Biochemist: The target is the IrrE N-terminal-like domain-containing protein from the Bacillus cereus group: MKTTIYEKPNYSLAQRCAYQTIFESELTTLPINFRKIERCFPNLKIRTFSWMAKTHNMSFKEVCKWARSEEGCCWYRESDNTYIILYNEKIGSPQRIRWTIAHELGHFILKHNQRSNKKVISRGPLSDSEYEIFEKEANCFARNLLVPIPIFSKILTEVSTINLFDIGEICDISYEAAEYIINHLNNIQHKGLCIHSLYPQIAIPFEEYIEKLIYELKSYIP

The starting minibinder is: MEYDVKPKKDGKDFDLRLKVKIFTNGKIRKALFKHLLKILEFNGAGIKVRVEKDGDKAVIFIDMDVNEKEKKEIIKASKAFAEVYNGSIEYEVS

Structure prediction before any mutation:
């Protein structure tokens, strides 16, 4: 089946949308504050699986079956034209939950429900190729939202290296996710790509935070 | 230099004494060291921490009461910390 010859993931759009989301939400610090993002989109709600279960008189297992996911989903509620990001608050670490929310937010921002004409973004309703493309786009969005390259580019001009513990603490993500992101950042720098030029303006509201962070990163025990 | 670490656990049920040496190369950043101390704080009792420096090298001495579960967590954290500084660990249990 020639599933990829007509569509490919739009990584450039996913990255731009992540940075636009940061800018429009008026974020000034890390880790990313999902409540500030939610407040900037009147048709967006971020809710737990427990909320879904209670509100619709479902068991937790029934919510997971409905969502076709143990972790989360992006649901278009047609009755009031609202997008609800649902996440399983009982599975994984807080950091894994943050990744899940960012991933589902990618589906919302990138308009995957609209592009597919599906109410719930999951493997079952989508074809295998469509699902794969949307997942890659949502993952790219999540990476760029949680670890915004322009902000770390400024930090790297003052601090020669940032390790996985730094990224994990700063962005409140798992060390496994931080390791993946560090490898990605190192690959970009090795290829000589200037990531400073990609949306440098999103770092301006973060300047005070970045100065404080750099000061802390340069502090050593006596 | 010695560091006072206030444990989060009372340690009544801890039956092992874990001693760890973390050998490091390069200056130890305050943020990472505080992260290590927080891990100790949540995982053991009777915690003693001392750092001895020699130029760019240092040895962190950790001595604490633990059970088997906490022992594994402290060793894992110590190895991860040492790896950041291109170093190693040694430990003994009694």
């Amino acid at each position: 089946m020639k599933t990829t010859i007509y569509e490919k993931p739009n990584y450039s759009l996913a990255q731009r949308c992540a940075y636009q989301t940061i800018f429009e939400s008026e974020l000034t610090t890390l880790p990313i504050n999902f409540r500030k993002i939610e407040r900037c989109f009147p048709n967006l709600k971020i809710r737990t699986f427990s909320w879904m279960a209670k509100t619709h008189n479902m068991s937790f297992k029934e919510v997971c079956k409905w969502a076709r996911s143990e972790e989360g989903c992006c649901w278009y509620r047609e009755s009031d034209n609202t997008y609800i990001i649902l996440y399983n608050e009982k599975i994984g670490s807080p950091q894994r939950i943050r990744w899940t929310i960012a991933h589902e937010l990618g589906h919302f921002i990138l308009k995957h429900n609209q592009r597919s004409n599906k109410k719930v973004i999951s493997r079952g309703p989508l074809s295998d190729s469509e699902y794969e493309i949307f997942e890659k786009e949502a993952n790219c969005f999540a990476r760029n939202l949680l670890v915004p390259i322009p902000i770390f580019s400024k930090i790297l001009t003052e601090v020669s290296t940032i390790n996985l513990f730094d990224i994990g603490e700063i962005c409140d993500i798992s060390y496994e996710a931080a390791e993946y992101i560090i490898n990605h950042l190192n690959n970009i720098q090795h290829k000589g790509l200037c990531i400073h030029s990609l949306y440098p303006q999103i770092a301006i509201p973060f300047e005070e935070y970045i100065e404080k962070l750099i000061y802390e990163l340069k502090s050593y025990i006596p | 230099m010695e560091y006072d670490v206030k444990p989060k656990k009372d340690g009544k049920d801890f039956d092992l004494r874990l001693k760890v040496k973390i050998f490091t190369n390069g200056k130890i950043r305050k943020a990472l060291f505080k992260h290590l101390l927080k891990i100790l704080e949540f995982n053991g009792a009777g915690i003693k921490v001392r750092v001895e420096k020699d130029g760019d090298k240092a040895v962190i001495f950790i001595d604490m009461d633990v059970n088997e579960k906490e022992k594994k967590e402290i060793i894992k954290a110590s190895k991860a910390f040492a790896e950041v500084y291109n170093g190693s660990i040694e430990y003994e249990v009694s």

Structural biologist: Every structure here is computed, and each effect on binding reflects a calculated interface score rather than an experiment.

Biochemist: What do the binder edits K27E, in a loop, and K30S, in helix 1, do?

Structural biologist: Neither lysine has assignable contacts, because the starting binder cannot be placed reliably. The score is essentially unchanged, and the placement stays uncertain. The start remains our template, the best design so far.

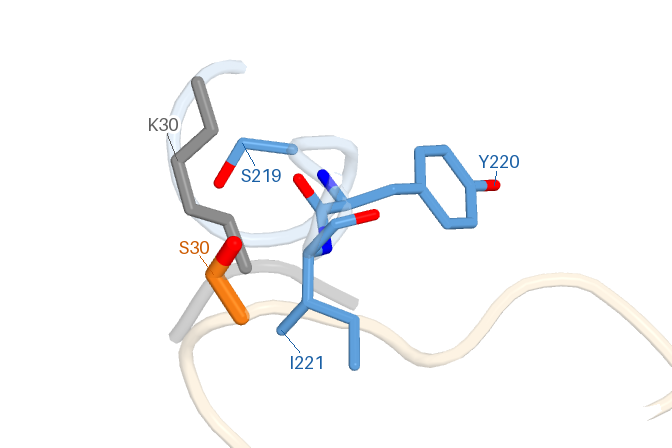
K30S near target S219, Y220 and I221, with the old side chain gray, the new one orange and target residues blue. Throughout, dashed lines are the polar contacts of just the one model drawn; the description keeps to bonds found in a majority of the models.

Biochemist: And P7G in a loop, H35Q in helix 1 and A80K in helix 2?

Structural biologist: The old contacts are again unknown. The predicted effect is neutral, so the template stays. Q35 and K80 both lie against target F165, while G7 finds no lasting partner.

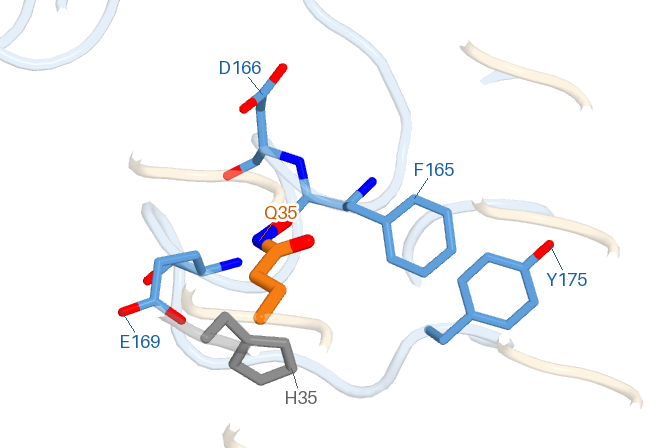
H35Q with target F165, D166, E169 and Y175.

Biochemist: What about I28R alone?

Structural biologist: This loop isoleucine has no defined partner. The variant is inferior by the score, and without a dependable placement, contacts cannot explain why.

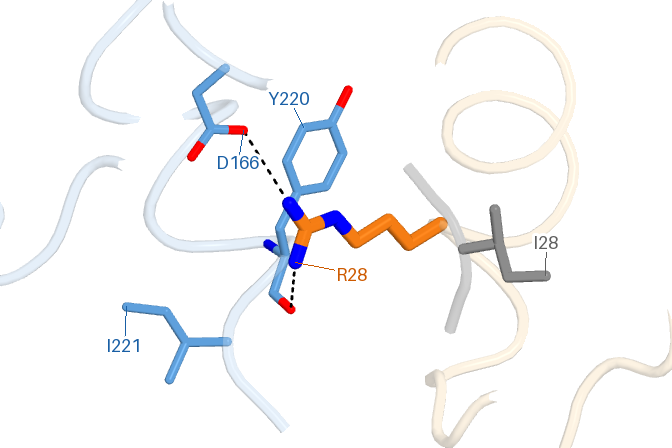
I28R near target D166, Y220 and I221, with the old binder overlaid on the new pose.

Biochemist: How about Y3H, F33L and K53G?

Structural biologist: They sit in a loop, helix 1 and strand 2, respectively, with no established contacts. The predicted effect is negative. The docking remains unresolved, and no single edit can be blamed.

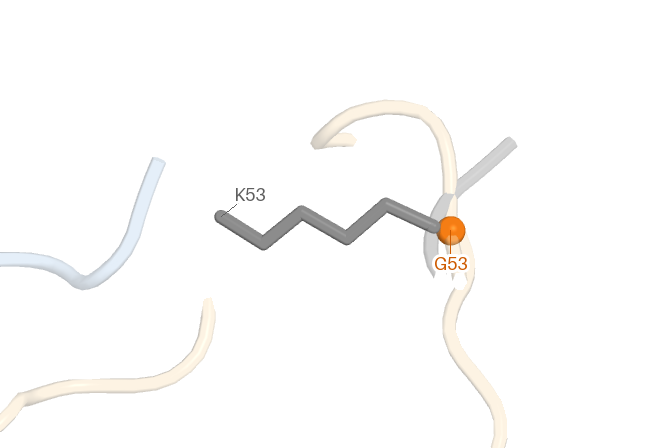
K53G, with no target residue close enough to draw.

Biochemist: And I28V, K30A and K53E?

Structural biologist: The original partners are likewise undefined. This set is predicted to diminish binding, and it yields no trustworthy arrangement to interpret.

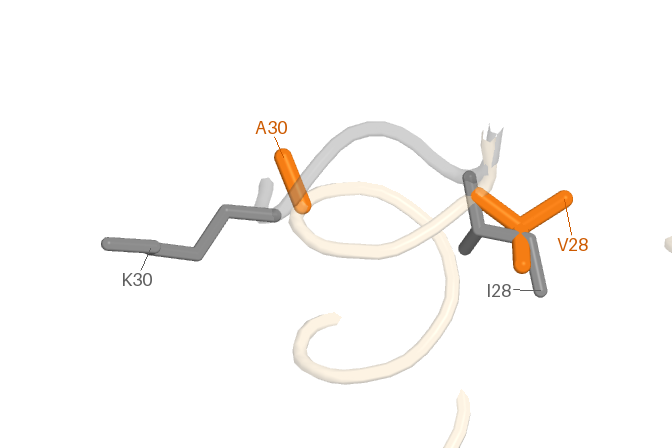
K30A and I28V, with no target residue within drawing range.

Biochemist: What if K53E comes with the loop edit A45S?

Structural biologist: Neither old residue has a known contact. The modelled interface improves, and both edits enter the template. The binder now settles into a defined position, though E53 only grazes target I221 and P222, and S45 has no consistent partner. Those contacts do little to explain the gain.

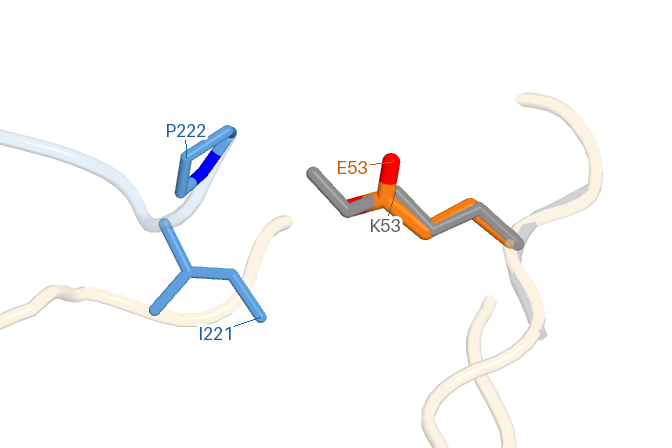
K53E near target I221 and P222, with the old binder overlaid on the new pose.

Biochemist: From there, what do I28G, L32F and K38G do?

Structural biologist: I28 rests on target I221, their backbones hydrogen-bonded. L32 touches target N163 and F165, and K38 forms salt bridges with target E169 and D172. The modelled interface deteriorates sharply, and the placement becomes uncertain. Lost packing, lost charge pairing, crowding at 32 or a helix loosened by glycine could each contribute.

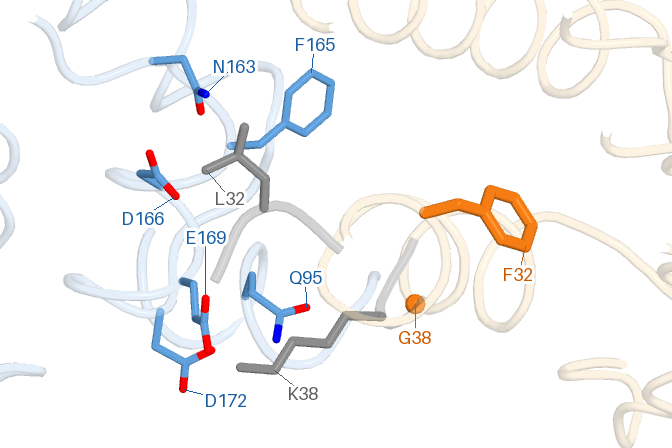
K38G and L32F with target Q95, N163, F165, D166, E169 and D172.

Biochemist: And R29M, K30A and A77S?

Structural biologist: Loop residue R29 pairs with target D166, hydrogen-bonds to the target's L217 backbone and leans on its Y220. K30 meets target S219 through packing and a backbone hydrogen bond, while A77 in helix 2 brushes target F165. The predicted effect is strongly negative, leaving no clear docking. Methionine cannot keep arginine's salt bridge, which is one possible cause.

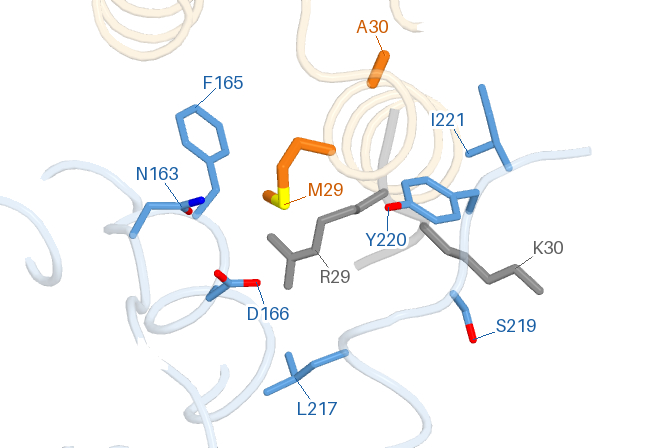
R29M and K30A overlaid on the template's pose, near target D166, L217, S219 and Y220.

Biochemist: What about H35F with A80L?

Structural biologist: H35 lies against target F165, G168 and E169, and A80 also meets that phenylalanine. The variant is far inferior by the score and cannot be positioned reliably. Enlarging both side chains may crowd this patch.

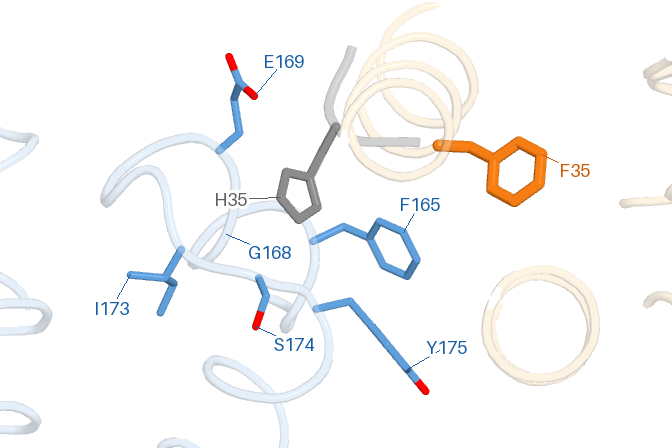
H35F overlaid on the template's pose, near target F165, G168, E169 and Y175.

Biochemist: Suppose H35F comes with A31R instead?

Structural biologist: A31, in helix 1, only skims target D166 and E169, beside the patch H35 covers. The pair is predicted to diminish binding greatly. No dependable placement emerges, so the cause is unclear.

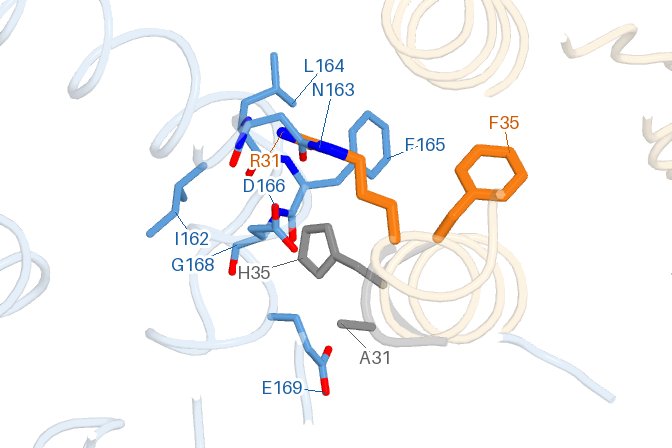
H35F and A31R overlaid on the template's pose, near target F165, D166, G168 and E169.

Biochemist: And A31R and H35F together with E53K?

Structural biologist: A31 and H35 start as before, and E53 lightly touches target I221 and P222. The predicted effect is positive, and this becomes the template. R31 forms salt bridges with target E169 and E216 and contacts its L217, while F35 keeps histidine's partners. K53 hydrogen-bonds to the backbone of target I221 and P222, although binder K34 loses target E169.

Only E53K separates this from the previous variant, so restoring lysine is decisive in this background. A positive side chain probably suits the backbone oxygens at the target's C-terminus better than glutamate does.

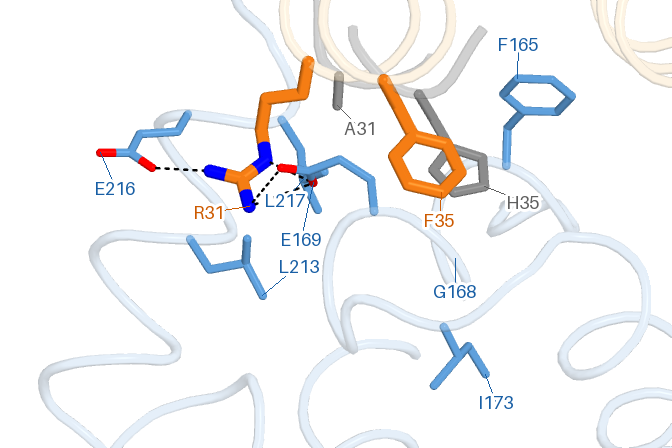
H35F and A31R with target F165, G168, E169, E216 and L217.

Biochemist: What does K30F do?

Structural biologist: K30 lies along target S219, Y220 and I221, with a backbone hydrogen bond to the serine. The modelled interface deteriorates. F30 keeps the same contacts, so they don't explain it; perhaps lysine's charge or flexibility suits this acidic site better.

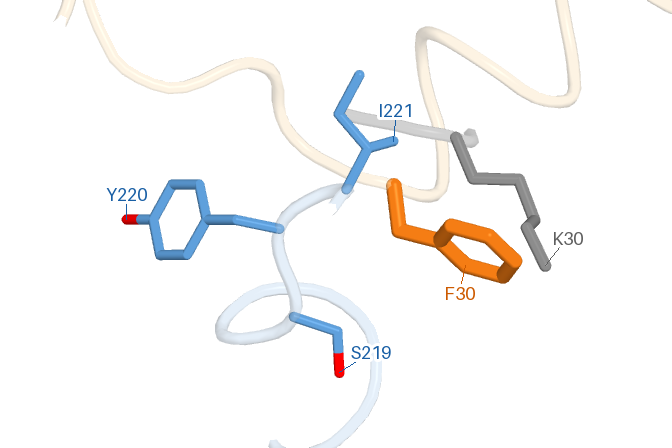
K30F with target S219, Y220 and I221.

Biochemist: And L32A?

Structural biologist: L32 presses against target F165 and D166. The edit is predicted to boost binding greatly and joins the template. A32 retains only the phenylalanine contact. Binder R29 gains a hydrogen bond to the target's T161 backbone and packing on its L217, while R31 shifts its packing from target E216 to I170. K53 loses its bond to target P222. The smaller side chain plausibly lets the neighbouring arginines seat better.

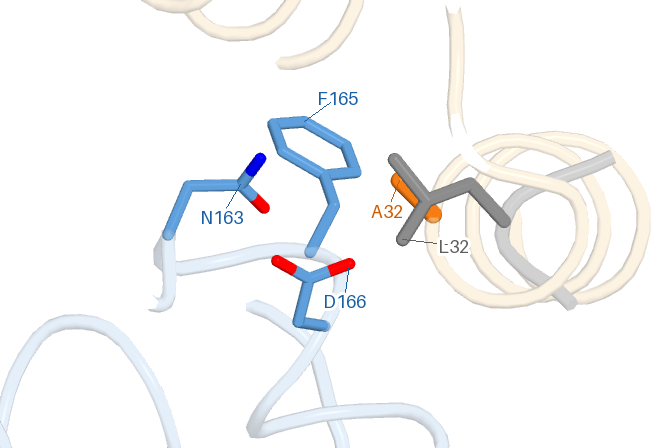
L32A with target N163, F165 and D166.

Biochemist: How do K30L, A80S and F81H fare?

Structural biologist: K30 still lines target S219 to I221. In helix 2, A80 touches target F165 and Y175, and F81 touches target F165. The variant is markedly inferior by the score. The new residues keep most partners, but L30 loses target I221, binder V84 leaves target F165, and K34 loses its regained salt bridge to target E169. Polar groups may suit the aromatic patch poorly, though K30L could also contribute.

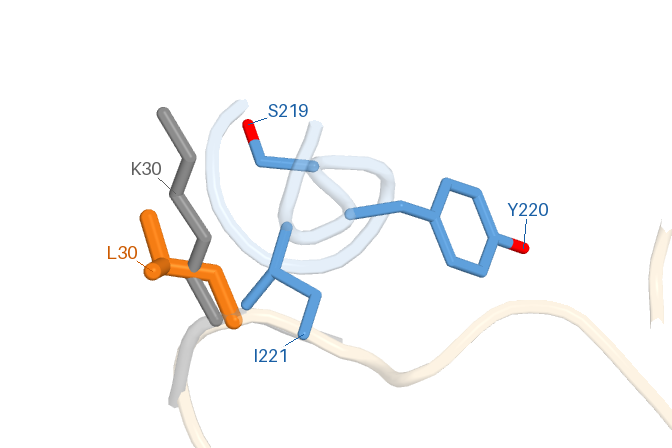
K30L with target S219, Y220 and I221.

Biochemist: What about R31A with A32S?

Structural biologist: R31 contacts target E169, I170 and L217 and pairs with its E216; A32 touches target F165. Predicted binding holds about level, and the template stays. A31 makes only glancing contacts, while S32 hydrogen-bonds to target N163 and D166. Those bonds may offset the loss of arginine.

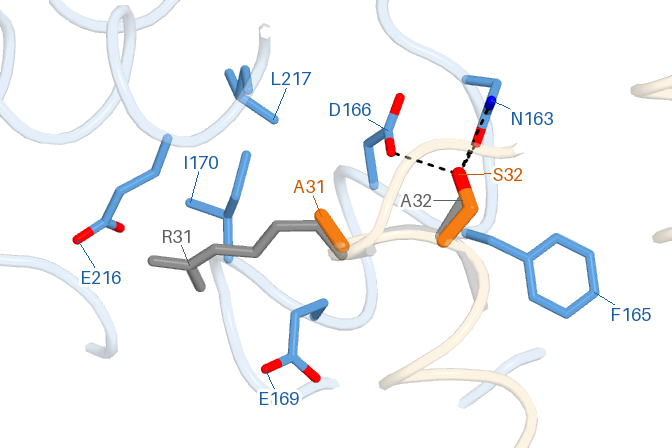
R31A and A32S with target N163, F165, D166, E169 and E216.

Biochemist: And R29H, A32N and K76W?

Structural biologist: R29 engages target T161, D166, L217 and Y220, and A32 meets target F165. K76, in helix 2, rests on target Y175 and pairs with its E179. The modelled interface deteriorates severely. H29 keeps only target Y220, N32 stays on target F165, and W76 keeps target Y175 without the salt bridge. Binder K38 also loses its pairing with target E169. Weaker charge complementarity is a likely reason, but the edits' shares cannot be separated.

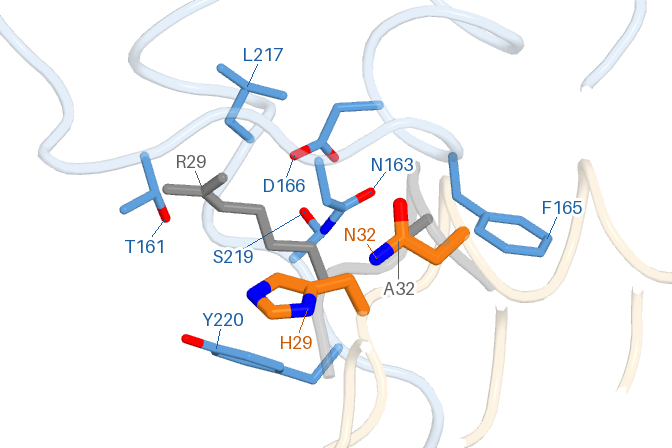
R29H and A32N with target T161, F165, D166, L217 and Y220.

Biochemist: What does V84T do?

Structural biologist: V84, in helix 2, contacts target N163 and F165. The score hardly moves, so valine stays. T84 keeps only the asparagine, and binder I39 also leaves target F165, suggesting that this part of the packing is forgiving.

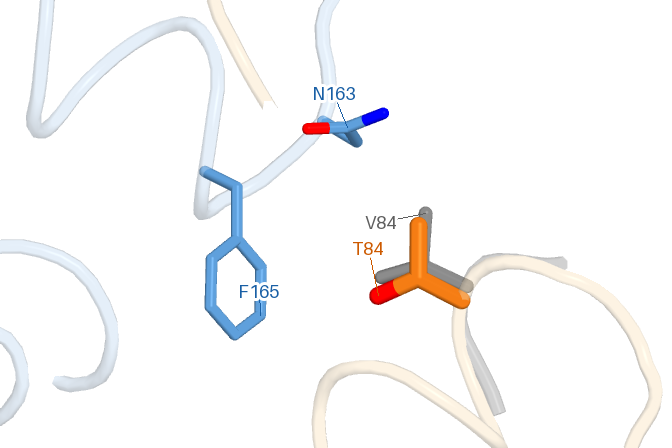
V84T with target N163 and F165.

Biochemist: Which design is best overall?

Structural biologist: The template carrying A31R, L32A, H35F and A45S, with lysine restored at 53, is far superior to the start by the score and has a confidently modelled interface: MEYDVKPKKDGKDFDLRLKVKIFTNGKIRKRAFKFLLKILEFNGSGIKVRVEKDGDKAVIFIDMDVNEKEKKEIIKASKAFAEVYNGSIEYEVS

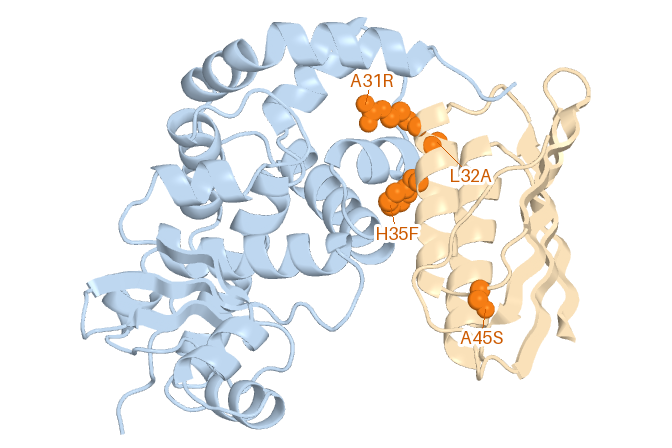
The final complex, with the target pale blue, the binder pale orange and side chains that differ from the start as orange spheres.

Biochemist: So what does this target want from a binder?

Structural biologist: The predictions favor nonpolar packing around target F165 and Y175, supplied by binder F35, L36, I39, A80 and F81. Around that, they favor positive side chains: R29 for target D166, R31 for target E216, K34 and K38 for target E169, and K76 for target E179. The target's tail is held by backbone hydrogen bonds from binder I28 and K30, and by K53; the R31 and F35 pair helps with lysine there, but not with glutamate.

The clearest single preference is alanine over leucine at binder position 32. Serine there is tolerated alongside A31, as is threonine at 84. The predictions argue against phenylalanine at 30. Less certainly, because the edits come in groups, they also discourage removing the charges at 29, 38 and 76 or making both 80 and 81 polar.